# A helical minibinder against a Bacteroides leucine-rich repeat protein

This site on a leucine-rich repeat domain-containing protein from Bacteroides posed a problem of mixed chemistry. Its loops presented hydrophobic side chains among charged groups and backbone amides, so a binder had to cover the greasy parts without stranding the polar ones. All structures and binding effects here were model predictions, and experiments might show otherwise.

Target sequence: METIVDKHGVEYDIKQKVLIKASPELREEYIIHQNTEIIHPFAFMDCKKIESIVLPDKLQYIGTGSFLGCSALKHIDIPDSVLQISSNTFSGCI

Starting binder, 93 residues: MSKKELKKKIKKKKEELIDAFYEFRDEISKFPYEDLEDSEEIDNFLKKAANVFQLIKEPDEKGLEKLEEAKKLFEELLKEWEKLKEEIEKKKQ

Here is the predicted structure of the unmutated complex.
Amino acid sequence: METIVDKHGVEYDIKQKVLIKASPELREEYIIHQNTEIIHPFAFMDCKKIESIVLPDKLQYIGTGSFLGCSALKHIDIPDSVLQISSNTFSGCI
Amino acid sequence: MSKKELKKKIKKKKEELIDAFYEFRDEISKFPYEDLEDSEEIDNFLKKAANVFQLIKEPDEKGLEKLEEAKKLFEELLKEWEKLKEEIEKKKQ
């Protein structure tokens, strides 16, 4: 598995179109790479400073606990491309 | 033990559990999504893991007893993860 880490510390597998994990230091607004189809389980776990995450219109799957503990996240628009969301995806996002 | 000393103990233990959970998350991140999604057993495991993290993150005012409960559940989770890792690797052969 080959991965690339962007300038904000977010790790991707570009070939498989997966966002693997983010840094807990992520803050304000983050725009997920537009070709991403999968967000890995726990990817944004405990990103307490992030206020907005922009999901790409090709996104198909959001892994369990992906936004667990994102306590500053105010709103997130789920694109129509998403096929299924686990009930635990947004636990602790209040 | 004073209330001040108890609060410090809770905070330190919580930080240790959070750090350990990050190590656990990093292990899970090494597995391709395809290995993780295609099993009801793994899906239920991941949901349990999310719940354990929520227990670890509960406010310190919930007390040491709640944090010890979270620790016990996390230890059980880690044992389950070792079994699941072995099963995932066997299926790849």

Each design made several swaps in the best binder so far, the incumbent. Swaps were carried forward only when their design took its place.

## Around the target's Phe42

The first design combined Ile28 to Val, Ser29 to Glu, Glu34 to Leu and Leu46 to Met. Ile28 had rested on the target's Phe42 and Leu46 on its Pro41 and Thr64; Ser29 only grazed the target, and Glu34 had no steady partner. Placed in the incumbent, these swaps shifted predicted binding very unfavorably. No reliable bound arrangement emerged, leaving the cause unknown.

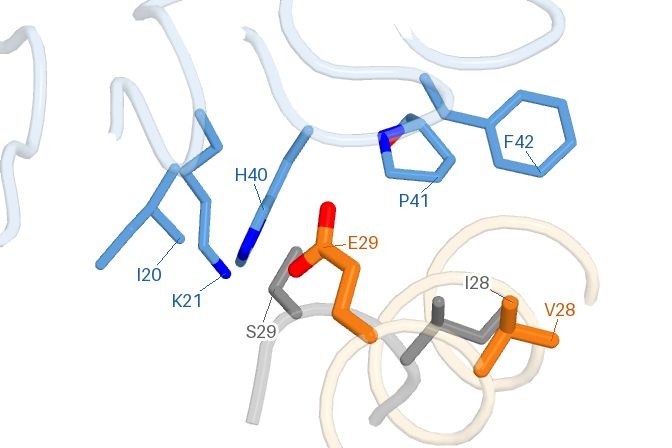
Ser29 to Glu and Ile28 to Val near the target's Lys21, His40 and Phe42, with old side chains gray, new ones orange and target residues blue. The close-ups each come from a single predicted structure, whose polar contacts are dashed; the text counts only contacts that most of the models share.

Next came Arg25 to His, Leu46 to Phe, Lys47 to Gln and Ala50 to Arg. Arg25 had lain against the target's Lys21, Phe42 and Met45, hydrogen bonding to the Phe42 backbone, while Ala50 touched its Phe42 and Asn88. The predicted binding outlook was negative. His25 kept the arginine's contacts, but Arg50 reached the target's Leu68 and Ser91 instead, and binder Asn51 lost its hydrogen bond to target Asn88. The long side chain may have disturbed the seating of helix 3.

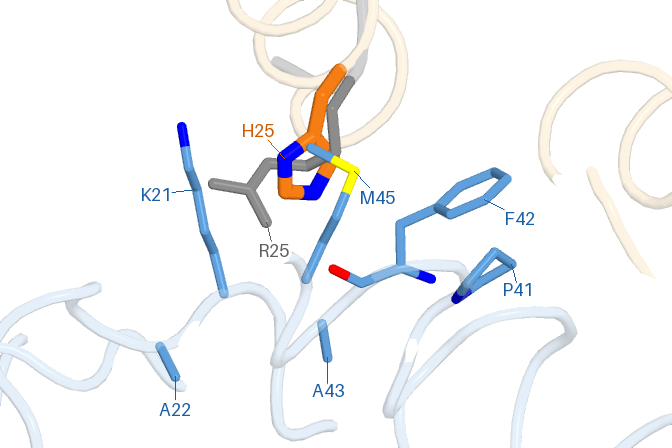
Arg25 to His beside the target's Lys21, Phe42 and Met45.

The third design carried Ile28 to His, Tyr33 to Val, Leu46 to Tyr and Phe53 to Val. Tyr33 had covered the target's Ile38, Pro41 and Tyr61, and Phe53 its Met45, Asp46 and Leu68. In silico, affinity fell sharply. Val33 no longer reached target Pro41 or Tyr61, His28 left target Phe42, and binder Phe31 lost its backbone hydrogen bond to target His40. Removing two aromatic rings probably left hydrophobic surface poorly covered.

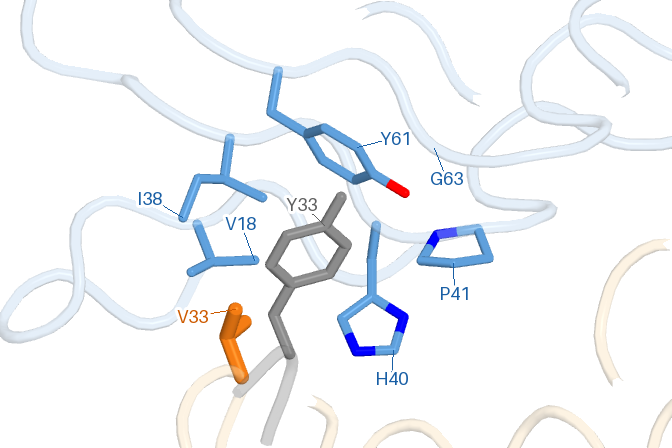
Tyr33 to Val among the target's Ile38, His40, Pro41 and Tyr61.

Tyr22 to His, Glu34 to Asp, Ala49 to Arg and Phe53 to Ile followed. Tyr22, like Phe53, had leaned on the target's Met45, and Ala49 on its Phe42. Within the incumbent, the set was predicted to weaken binding greatly. The complex could not be modelled with confidence, though an arginine in place of a closely packed methyl group was a plausible source of crowding.

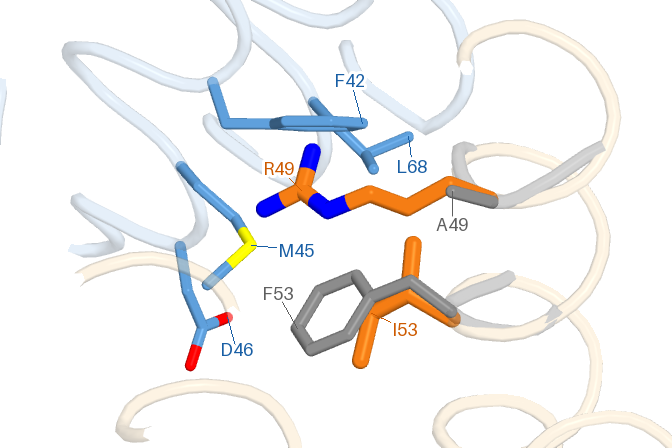
Phe53 to Ile and Ala49 to Arg, overlaid on the earlier pose, near the target's Phe42, Met45 and Leu68.

## Helix 3 and the target's Thr64 and Asn88

Leu46 to Trp, Lys47 to Phe and Ala49 to Val enlarged residues facing the target's Pro41, Thr64 and Phe42; Lys47 had merely brushed the surface. The computed outlook for binding was unfavorable. Trp46 met target Phe42 but gave up Pro41, Phe47 settled on target Asn88, and the binder's Asn51 hydrogen bond disappeared. The added bulk may have fitted this face poorly.

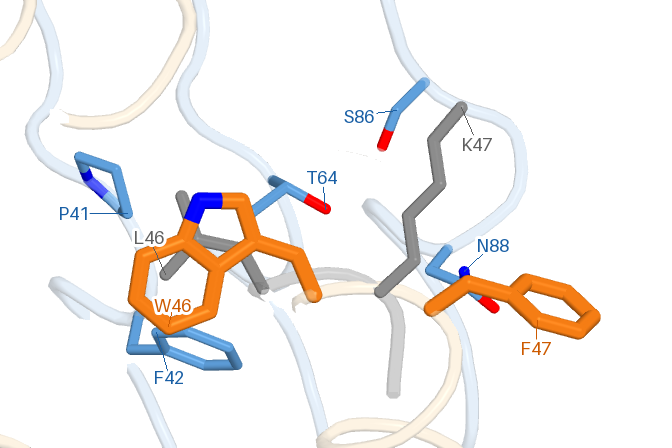
Leu46 to Trp and Lys47 to Phe by the target's Pro41, Phe42, Thr64 and Asn88.

Another design joined Phe31 to Tyr, Tyr33 to Leu, Leu36 to Ser and Ala50 to Gln. Phe31 had bonded through its backbone to the target's His40, and Leu36 had shared the target's Pro41 with Tyr33. Modelled affinity dropped. Tyr31 kept the bond and Gln50 gained one to the target's Asn88 backbone, but Leu33 touched only target His40 and Ser36 lost contact. Weaker packing by helix 2 probably outweighed the gain.

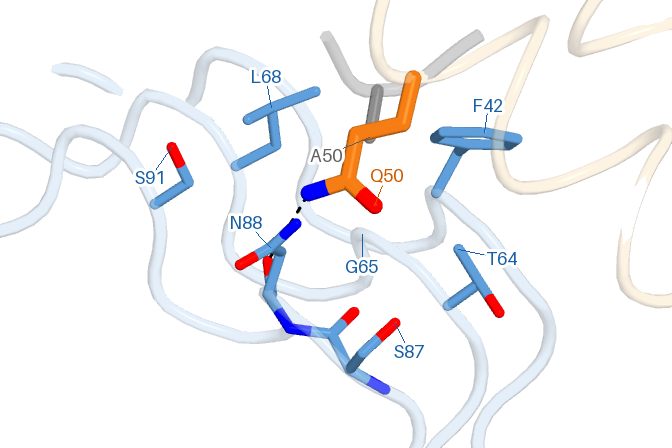
Ala50 to Gln among the target's Phe42, Thr64, Leu68 and Asn88.

Tyr22 to Arg, Tyr33 to Arg, Ala50 to Leu and Gln54 to Ala came together. The tyrosines had covered the target's Met45 and Pro41 patches, and Gln54 had touched its Leu68 and Ser91. In the incumbent, these swaps moved predicted binding strongly downward. Arg22 formed a salt bridge with target Asp46 and Leu50 packed broadly, but the arginines left Met45 and Pro41, and Ala54 reached nothing steadily. Charge seemed a poor substitute for hydrophobic cover.

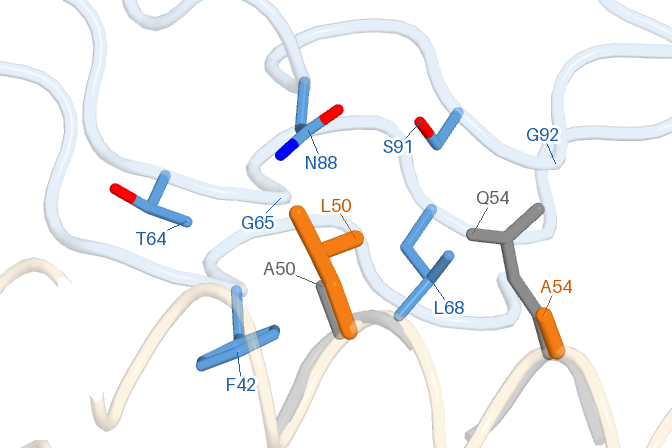
Ala50 to Leu and Gln54 to Ala near the target's Phe42, Leu68, Asn88 and Ser91.

## Helix 1 and the target's Met45 and Asp46

Arg25 to Trp, Ile28 to Tyr, Ser29 to His and Lys47 to Gln mainly altered residues lying over the target's Lys21 and Phe42. The modelled binding outlook was strongly negative. No dependable pose was found; three new rings so close together may simply not have fitted.

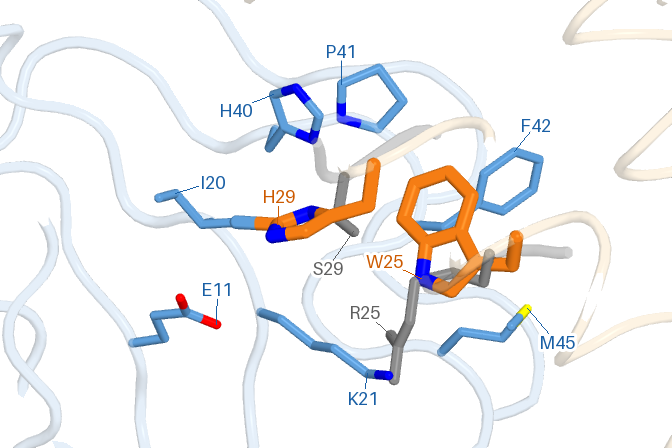
Arg25 to Trp and Ser29 to His near the target's Lys21, His40 and Phe42.

The ninth design made Tyr22 to Phe, Pro32 to Lys and Phe53 to Tyr. Both aromatics had touched the target's Met45, while Pro32 skimmed its His40. In silico, affinity rose, and this design became the incumbent. Phe22 spread across target Pro24, Met45 and Asp46, Tyr53 kept its packing and added a hydrogen bond to that Asp46, and Lys32 stayed peripheral. The hydroxyl may have been better placed at 53 than at 22, although no swap was tested alone.

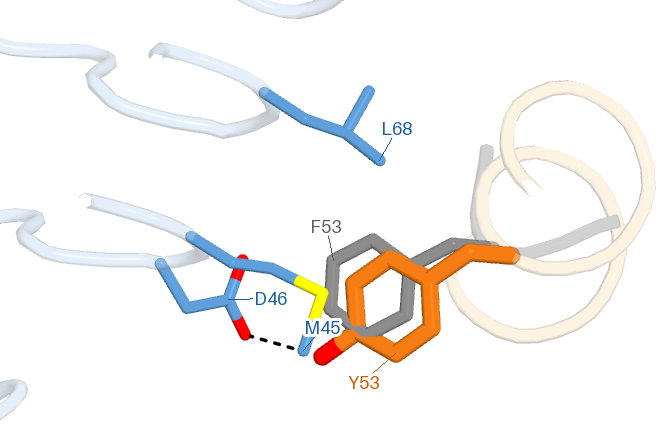
Phe53 to Tyr against the target's Met45, Asp46 and Leu68.

Tyr33 to Leu, Leu46 to Val and Ala50 to Arg revisited residues on the target's Tyr61, Pro41 and Phe42. Placed in the new incumbent, they shifted computed binding very unfavorably. Leu33 held its partners and Arg50 bonded to the target's Asn88 backbone, but binder Val46 and Leu36 left target Pro41, and binder Ile28 left target Phe42. The central packing had apparently loosened.

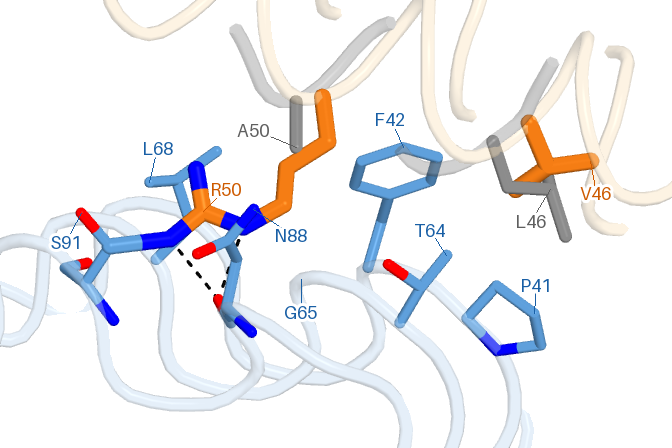
Ala50 to Arg and Leu46 to Val near the target's Pro41, Phe42, Thr64 and Asn88.

Ser29 to Val, Asn51 to Ser and Gln54 to Ser changed a marginal contact, the hydrogen bond to target Asn88 and a contact with target Leu68, respectively. The predicted outlook for binding was poorer. Val29 packed on the target's Ile20 and His40, and Ser51 kept the bond, but Ser54 hardly reached the surface. Binder Phe22 and Leu36 also lost packing, perhaps offsetting the valine's gain.

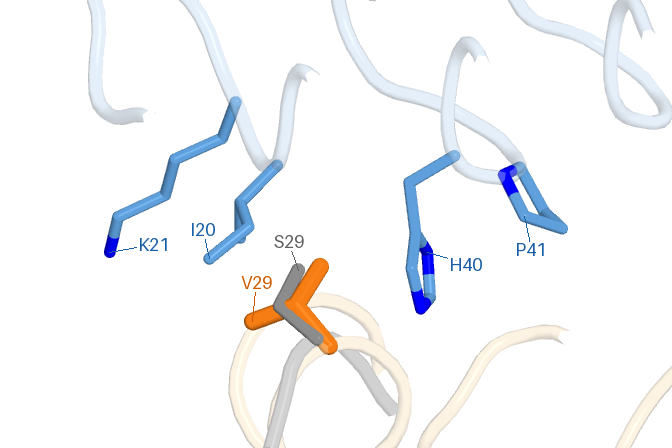
Ser29 to Val beside the target's Ile20, Lys21 and His40.

Then came Arg25 to Ile, Phe31 to Tyr, Leu36 to Val and Gln54 to Asn. In this incumbent, Arg25 had bonded to the backbones of target Phe42 and Ala43, while Leu36 and Gln54 packed on its Pro41 and Leu68. Computed affinity fell steeply, and no trustworthy complex was obtained. Isoleucine's side chain cannot donate hydrogen bonds, which may have contributed.

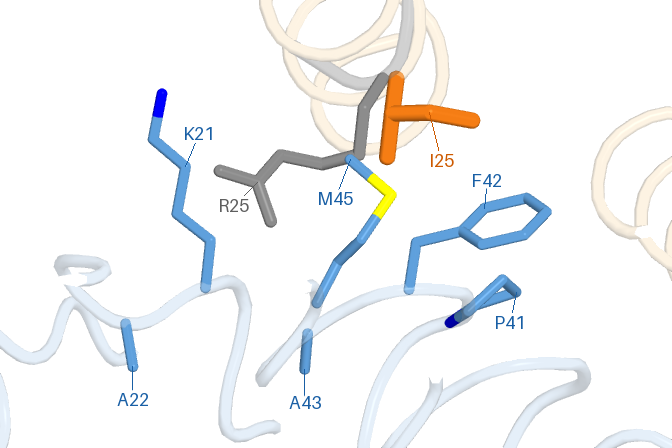
Arg25 to Ile, overlaid on the earlier pose, by the target's Lys21, Phe42, Ala43 and Met45.

Phe21 to Trp, Phe22 to Tyr and Asn51 to Glu altered two rings on the target's Met45 and the partner of its Asn88. Within the incumbent, they were predicted to weaken binding. Trp21 added target Phe42, Tyr22 traded packing on target Pro24 and Asp46 for a hydrogen bond to Asp46, and Glu51 lost its bond. The new polar contact seemingly did not repay the losses.

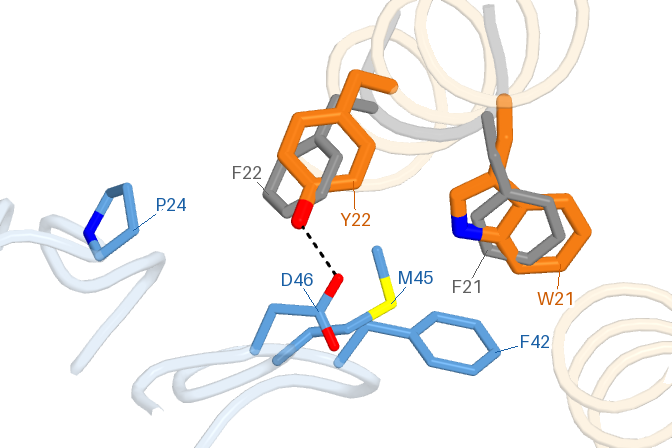
Phe22 to Tyr and Phe21 to Trp near the target's Pro24, Phe42, Met45 and Asp46.

## The rim, from the target's Pro24 to its Gly92

Phe22 to Leu, Ile28 to Leu and Gln54 to His changed contacts with the target's Met45, Phe42 and Leu68. The modelled binding outlook was neutral, so the incumbent stayed. The leucines still covered Met45 and Phe42, respectively, while His54 only grazed target Ser91. Preserving hydrophobic character may have been enough.

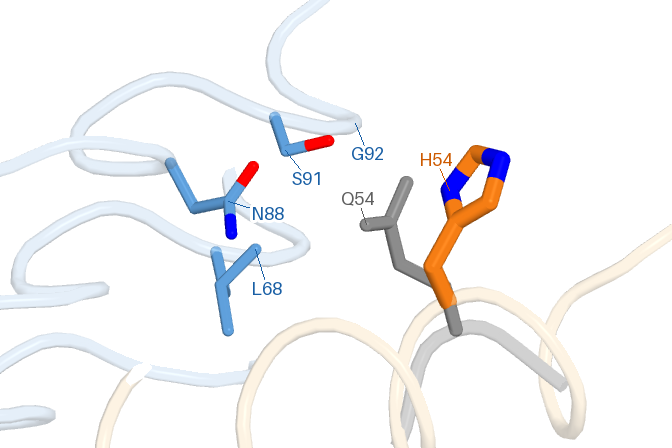
Gln54 to His near the target's Leu68, Ser91 and Gly92.

Phe22 to Tyr returned alongside Lys30 to Phe and Lys47 to Arg. Phe22 had spanned the target's Pro24, Met45 and Asp46, Lys30 had brushed its Met1, and Lys47 had lain on its Asn88. In silico, affinity declined. Tyr22 again bonded to target Asp46 with narrower packing, Arg47 bonded to target Ser87, and Phe30 stayed marginal. The recurrence cast suspicion on the tyrosine, though leucine's narrower packing had been tolerated, so lost contact alone did not explain it.

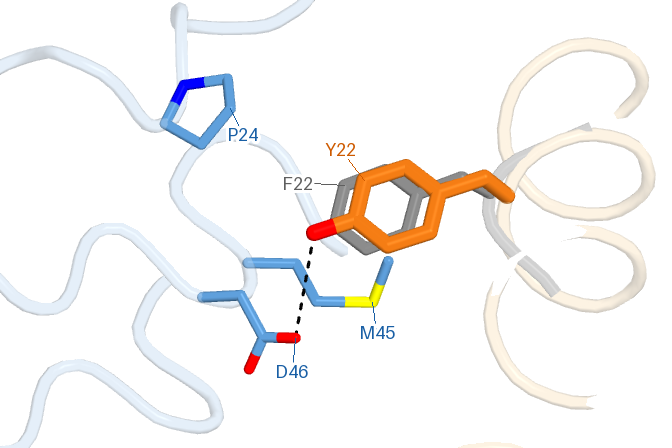
Phe22 to Tyr beside the target's Pro24, Met45 and Asp46.

Phe21 to Met, Glu27 to Asp, Glu34 to His and Gln54 to Glu were combined next. Phe21 had touched the target's Met45 and Gln54 its Leu68; neither glutamate had a steady partner. Placed in the incumbent, these swaps shifted predicted binding favorably and were kept. Met21 stayed on target Met45, Asp27 remained free, His34 packed on target Tyr61, and Glu54 met target Ser91 and bonded to the Gly92 backbone. Binder Glu37 took over target Pro41 from Tyr33 and Leu36 and bonded to target Thr64. Engaging both edges probably helped, but no single swap could be credited.

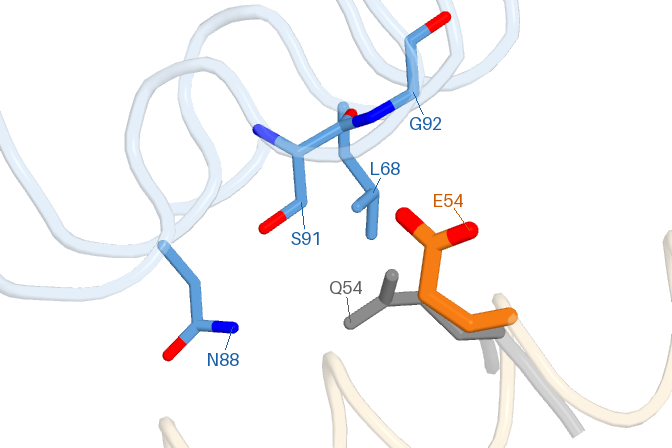
Gln54 to Glu near the target's Leu68, Ser91 and Gly92.

## What this surface asks of a binder

That last design was the best overall, with a confidently modelled interface. It carried Met21, Phe22, Asp27, Lys32, His34, Tyr53 and Glu54.

Final sequence: MSKKELKKKIKKKKEELIDAMFEFRDDISKFKYHDLEDSEEIDNFLKKAANVYELIKEPDEKGLEKLEEAKKLFEELLKEWEKLKEEIEKKKQ

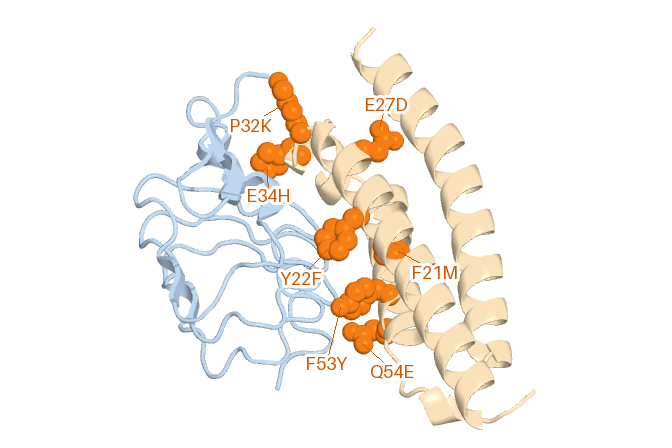
The final complex, with the target pale blue, the binder pale orange and side chains differing from the start as orange spheres.

The predictions favored hydrophobic cover for the target's Pro41, Phe42 and Met45: binder Leu46, Ile or Leu at 28, Met or Phe at 21, and Phe or perhaps Leu at 22. They favored Tyr33 against the target's Ile38 and Tyr61, and Tyr53 packing on its Met45 and Leu68 while bonding to Asp46.

Around that core, the preferred binder had Arg25 and Glu54 bonding to target backbone, Glu37 bonding to target Thr64, and His34 on target Tyr61. Its Asp26 and Lys57 retained salt bridges to the target's Lys21 and Asp46.

The predictions argued against enlarging binder Ala49 or Ala50, replacing Arg25, Tyr33 or Leu46, removing the ring at 53, or placing a polar side chain at 22. Because swaps came in groups, these were tendencies, and extra hydrogen bonds seldom rescued a design whose central packing had slipped.